Interviewer: The target is a crAss001_48 related protein from Aeromonas salmonicida.

Target sequence: MSDQHIERMRKEHAELCDRLSKLNAFITTDTFGNLAIDEQNRMKRQLVAMREYADMLEARLAAVEEFRAA

Starting nanobody, numbered sequentially: QVKLEESGGGLVQAGGSLRLSCAASERTVNLINAAWFRQAPGAEREFVAVISRNGRRTYYADSVKGRFTISRDNAKVTVYLQMNNLKREDTAVYFCAVLWNWLEARDSEKYDYWGQGTQVTVSS

This is the structural model for those sequences.
Amino acid sequence: MSDQHIERMRKEHAELCDRLSKLNAFITTDTFGNLAIDEQNRMKRQLVAMREYADMLEARLAAVEEFRAA
Amino acid sequence: QVKLEESGGGLVQAGGSLRLSCAASERTVNLINAAWFRQAPGAEREFVAVISRNGRRTYYADSVKGRFTISRDNAKVTVYLQMNNLKREDTAVYFCAVLWNWLEARDSEKYDYWGQGTQVTVSS
Repeated sequence: MSDQHIERMRKEHAELCDRLSKLNAFITTDTFGNLAIDEQNRMKRQLVAMREYADMLEARLAAVEEFRAA
Repeated sequence: QVKLEESGGGLVQAGGSLRLSCAASERTVNLINAAWFRQAPGAEREFVAVISRNGRRTYYADSVKGRFTISRDNAKVTVYLQMNNLKREDTAVYFCAVLWNWLEARDSEKYDYWGQGTQVTVSS
């Protein structure tokens, strides 16, 4: 995997984490609580799906860059 | 809104142990990486430990390796710091915090939410 692909993947991962932060913040608001219950459930499921994608990007980056946490 | 509340701090003799807790107000915190930082008087806030959202990965500052253990209990939406063999230099206010990007865990500016802190004082 080229250095250019690694850089794009790192950027994609960071942008996804930023979107996760924003979605989670909205889910904790009163405005979210006033949405229809089906939309609330879809957005919570969306959060979980985006988190899973972020986990996979982290695993791919770790495999290429030999990233380690103790 | 996410709130984090630390507890378990106090006064302890050198060589002793304490266990800190960080309780979260929102269950979605179970999806976020969590960490402990500390700040001694007159010093900058320093990284202590981080645990991944699923609890399988941990990373520690060199100064605490082998003495401190970070863990989490997602059923209780709570993160812990077990501190053993405490030294005078461990005296600080301890903060829990959460961040989404594991790769930035040592950068205090990248954290979404912080607790108010709990004082740990280690006496001789």

Designer: Every structure and binding outcome here is computed, not measured.

Interviewer: Should the first trial, T28N+N101D+L103F, count as a gain-of-binding variant?

Designer: Yes, it is predicted to gain binding and becomes the current lead. In CDR1, N28 keeps a hydrogen bond to target N24 but leaves L47. In CDR3, D101 trades target H13 for a salt bridge with R10. F103 keeps target H13 and exchanges F67 for R10, E58 and L61. Charge pairing and broader packing may both help, but this trial cannot separate the swaps.

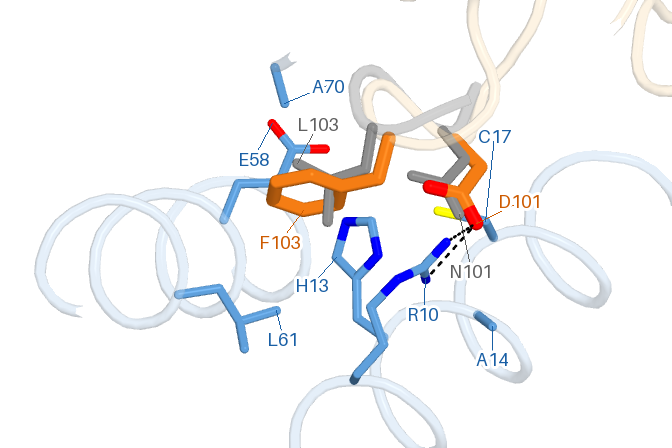
L103F and N101D near target R10, H13, E58 and L61, with old side chains gray, new ones orange and target residues blue. Throughout, dashed lines are the polar contacts of just the one model drawn; the text follows the consensus of the predictions, so the two can differ.

Interviewer: Does the W102F variant still hold onto the target as well?

Designer: Yes, about as well in the prediction, so the current lead stays. This CDR3 tryptophan only grazes target H13 and E58, and phenylalanine grazes E58, so there seems little to lose.

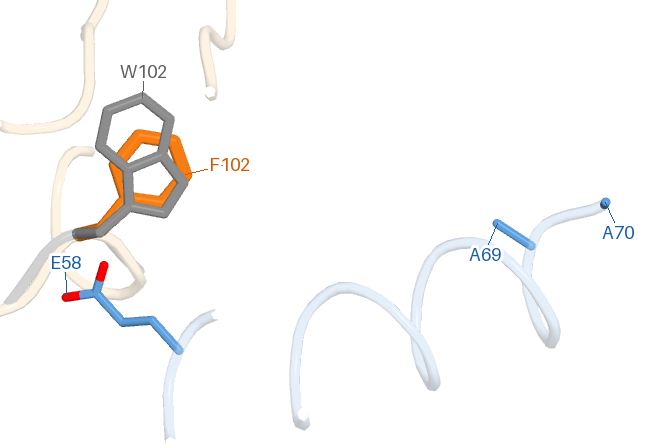
W102F with target E58, A69 and A70.

Interviewer: Say what D101E does to the interaction.

Designer: It sharply loosens the predicted interaction and is dropped. Glutamate rests against target A14 and C17 without the R10 salt bridge, and binder W100 leaves C17. The charge is unchanged, so the extra length probably misplaces the acid and disturbs the loop.

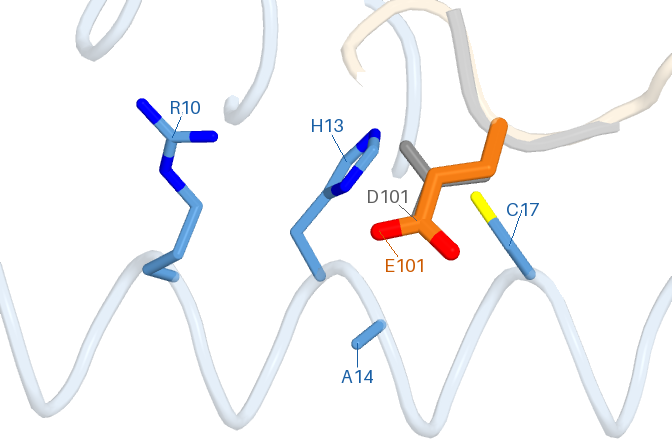
D101E with target R10, A14 and C17.

Interviewer: Is R57K a gain-of-binding swap?

Designer: Yes, it gains predicted binding and joins the current lead. In CDR2, arginine merely brushes target A62, whereas lysine forms a salt bridge with E58. That pairing may contribute, though the contacts alone cannot establish it.

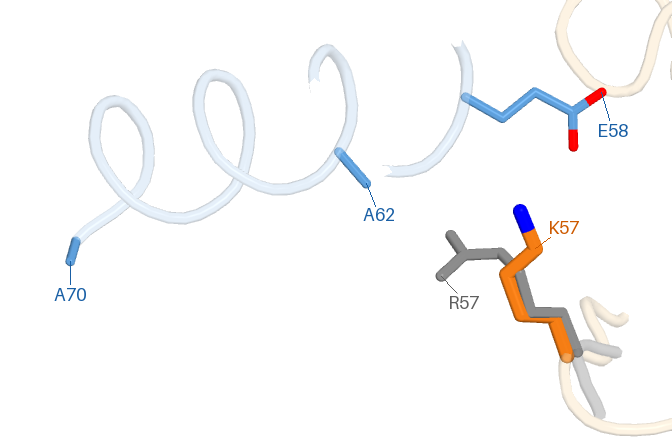
R57K with target E58 and A62.

Interviewer: Does L31I hold on as well as before?

Designer: No, it is predicted to hold less well and is set aside. Leucine in CDR1 lies against target L47, and isoleucine reaches both L47 and R51, while binder Q1 loses a backbone hydrogen bond to target T28. Branching next to the backbone may suit this loop poorly.

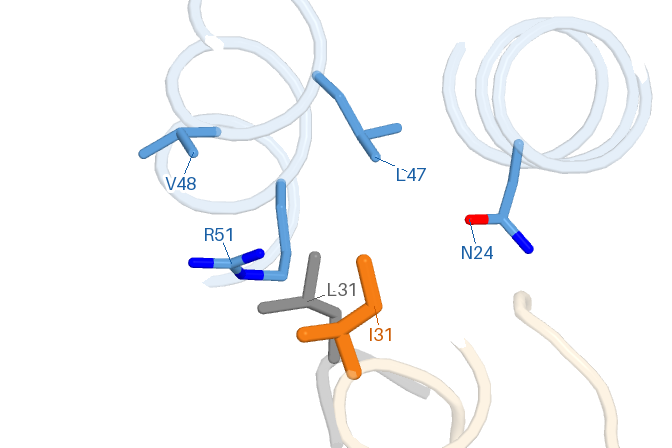
L31I with target L47 and R51.

Interviewer: What does F103L do to the interaction?

Designer: It greatly loosens the modelled interaction, so phenylalanine stays. Leucine keeps target H13 and L61 but exchanges E58 for F67. This reversal isolates one of the first trial's swaps and suggests that a broad, flat ring fits this patch better.

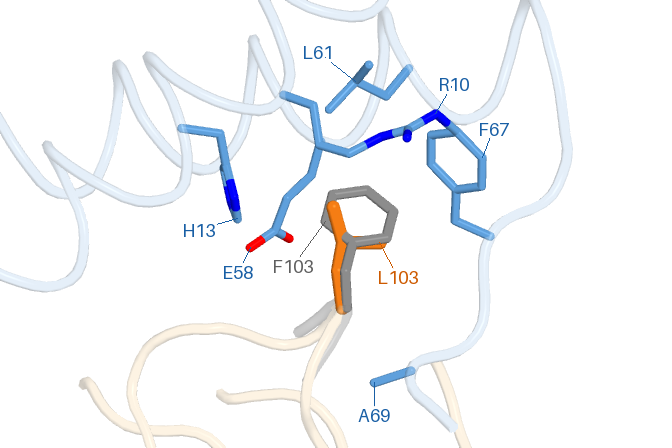
F103L with target H13, E58, L61 and F67.

Interviewer: Should Y113L be considered a gain?

Designer: No, it loses much predicted binding and is discarded. The CDR3 tyrosine only skims target N24 and A25, and leucine makes no lasting contact. Neighboring binder D112 also loses its hydrogen bond to target S21, so tyrosine may be bracing the loop.

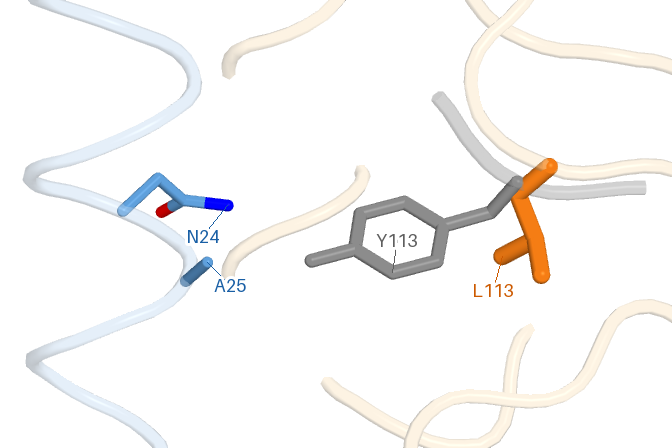
Y113L with target N24 and A25.

Interviewer: Does F103M keep the same hold?

Designer: No, its predicted hold is far weaker, and we keep phenylalanine. The ring's packing against target H13, E58 and L61 dwindles to a brush with H13. Methionine is hydrophobic too, so shape and rigidity seem to matter.

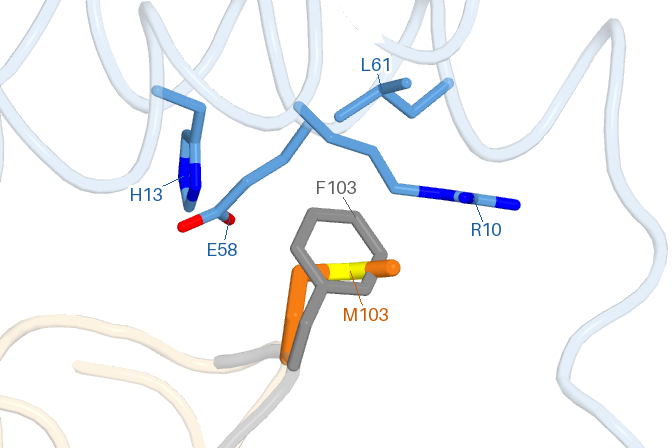
F103M with target H13, E58 and L61.

Interviewer: Say what D112S does.

Designer: It loosens the computed interaction severely and is not kept. In CDR3, aspartate hydrogen-bonds to target S21, which serine hardly reaches. A shorter, uncharged side chain is probably a poorer partner for that hydroxyl.

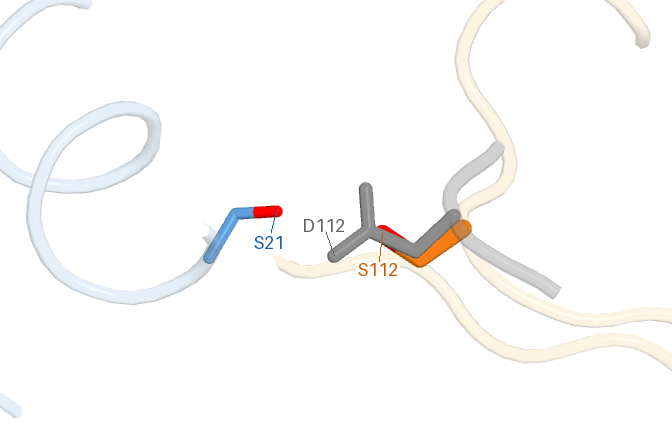
D112S with target S21.

Interviewer: Is N28K+F103E+Y113F a gain-of-binding variant?

Designer: No, the predicted loss is large, and the current lead stands. No reliable bound arrangement emerges, so the new contacts are unknown. The swaps replace the hydrogen-bond partner of target N24, put an acid where a ring met target E58 and L61, and remove the tyrosine hydroxyl. Charge repulsion is plausible, but no swap can be singled out.

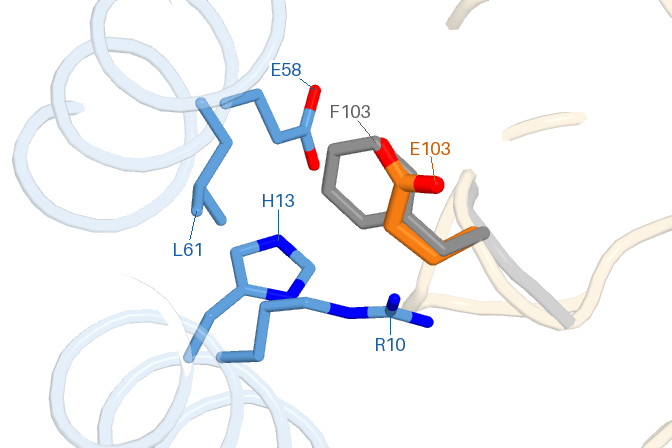
F103E laid onto the earlier design's pose, with target H13, E58 and L61.

Interviewer: Does W100F+W102Y+Y113F hold on as well?

Designer: No, it is predicted to hold far less well and is dropped. In CDR3, W100 spans target C17, L20, S21, N24 and R51, and the smaller phenylalanine misses R51. Y102 stays peripheral, and F113 has no persistent contact. Reduced coverage or altered loop support could be responsible, but the effects are entangled.

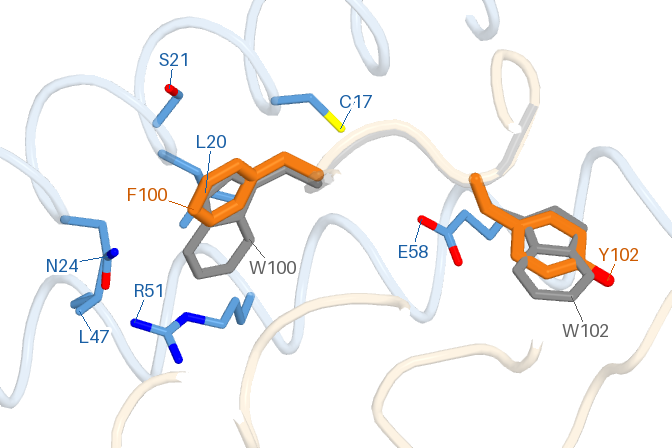
W100F and W102Y with target C17, L20, S21, N24, R51 and E58.

Interviewer: What does N28Q+L31A+F103T do to the interaction?

Designer: It loosens the predicted interaction drastically and is set aside. Again the binder finds no trustworthy placement. The swaps lengthen the partner of target N24 and shrink the side chains facing L47 and L61. Lost packing is a reasonable guess, with the individual contributions unknown.

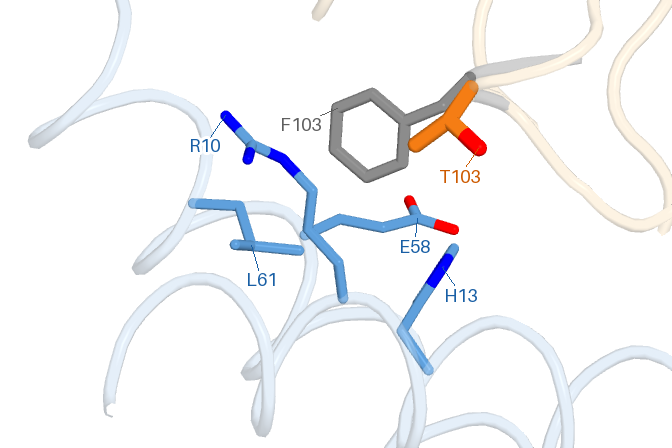
F103T with target H13, E58 and L61.

Interviewer: Should R53H count as a gain?

Designer: Yes, it gains predicted binding and enters the current lead. In CDR2, arginine lies against target R51 and forms salt bridges with D55 and E58. Histidine gives up those bridges, packs against R51 and D55, and hydrogen-bonds to D55. Binder N28 also gains target L47, and binder L31 gains a backbone hydrogen bond to target R51. A compact, mostly neutral ring may sit more comfortably beside that positive charge.

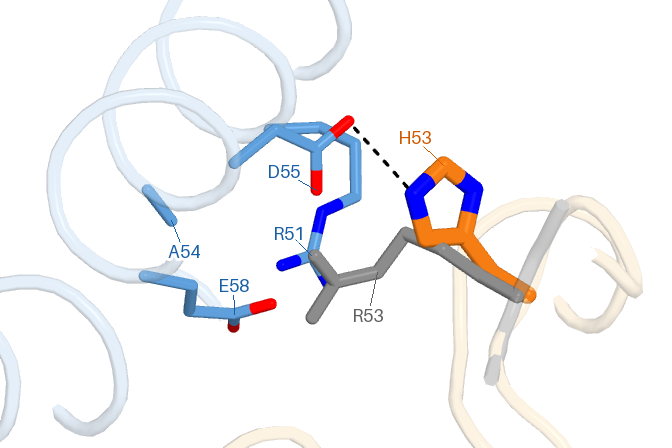
R53H with target R51, D55 and E58.

Interviewer: Does L31T hold the target as well?

Designer: No, its modelled hold is weaker, so leucine stays. Threonine still touches target R51 but loses the backbone hydrogen bond and the L47 packing, and binder N28 leaves L47 too. Like isoleucine, it branches next to the backbone, which may be their shared problem.

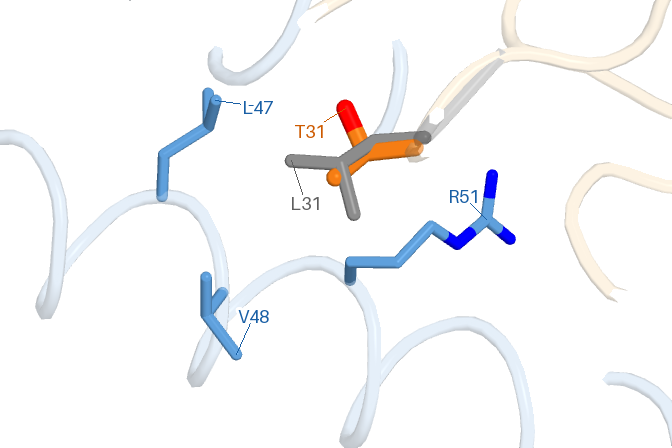
L31T with target L47 and R51.

Interviewer: Say what N33Y does to the interaction.

Designer: It loosens the predicted interaction and is not adopted. This CDR1 asparagine scarcely meets target R51, while tyrosine packs against and hydrogen-bonds to both R51 and E58. Binder H53 loses its packing on target D55, perhaps through crowding, but the contacts don't fully explain the result.

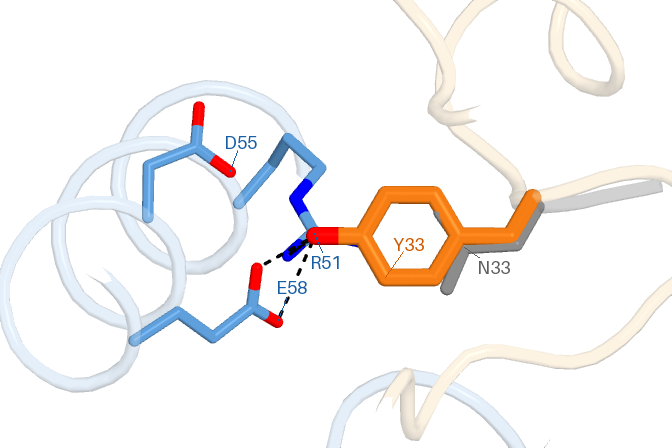
N33Y with target R51, D55 and E58.

Interviewer: Is K57H a gain-of-binding swap?

Designer: No, predicted binding is about unchanged, and lysine stays. Histidine loses the salt bridge to target E58 and makes no stable contact. The bridge therefore looks dispensable in this design, and lysine's earlier advantage may owe something to removing arginine.

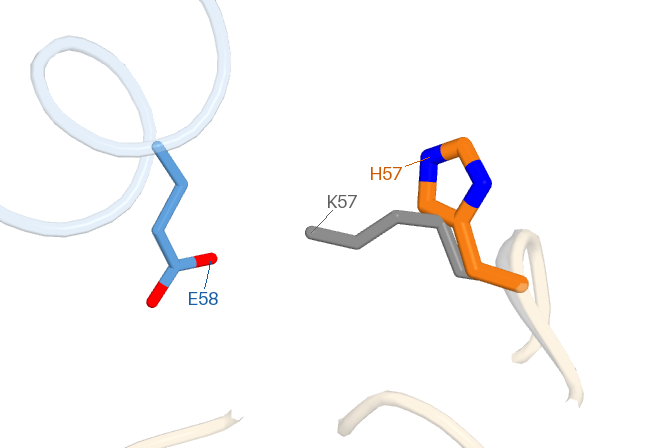
K57H with target E58.

Interviewer: Which design comes out best overall?

Designer: The one carrying T28N+R53H+R57K+N101D+L103F, which is predicted to bind far better than the start, with a confidently modelled interface.

Its sequence: QVKLEESGGGLVQAGGSLRLSCAASERNVNLINAAWFRQAPGAEREFVAVISHNGRKTYYADSVKGRFTISRDNAKVTVYLQMNNLKREDTAVYFCAVLWDWFEARDSEKYDYWGQGTQVTVSS

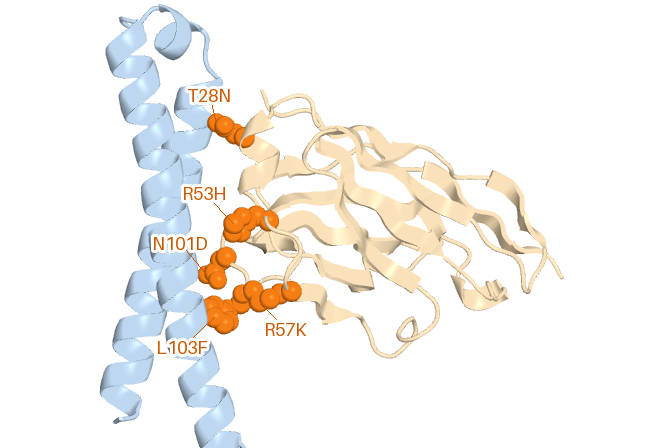
The whole final complex, with the target pale blue, the binder pale orange and side chains that differ from the start as orange spheres.

Interviewer: What does this target want from a binder?

Designer: The predictions favor an aromatic ring at binder 103, against target H13, E58 and L61. They favor short D101 beside target C17, although its R10 salt bridge is absent from the final model, and D112 bonding to target S21, with Y113 alongside. Binder W100 covers target C17, L20, S21 and N24, and binder N28 bonds to N24, though neither is tested alone.

Around target L47, R51 and D55, the preference is for leucine at binder 31 and histidine at 53. Binder 57 accepts lysine or histidine, and 102 accepts tryptophan or phenylalanine.

The predictions argue against leucine or methionine at binder 103, a longer acid at 101, serine at 112, leucine at 113, branching near the backbone at 31 and bulky tyrosine at 33. Here, fit appears to matter more than extra contacts or salt bridges.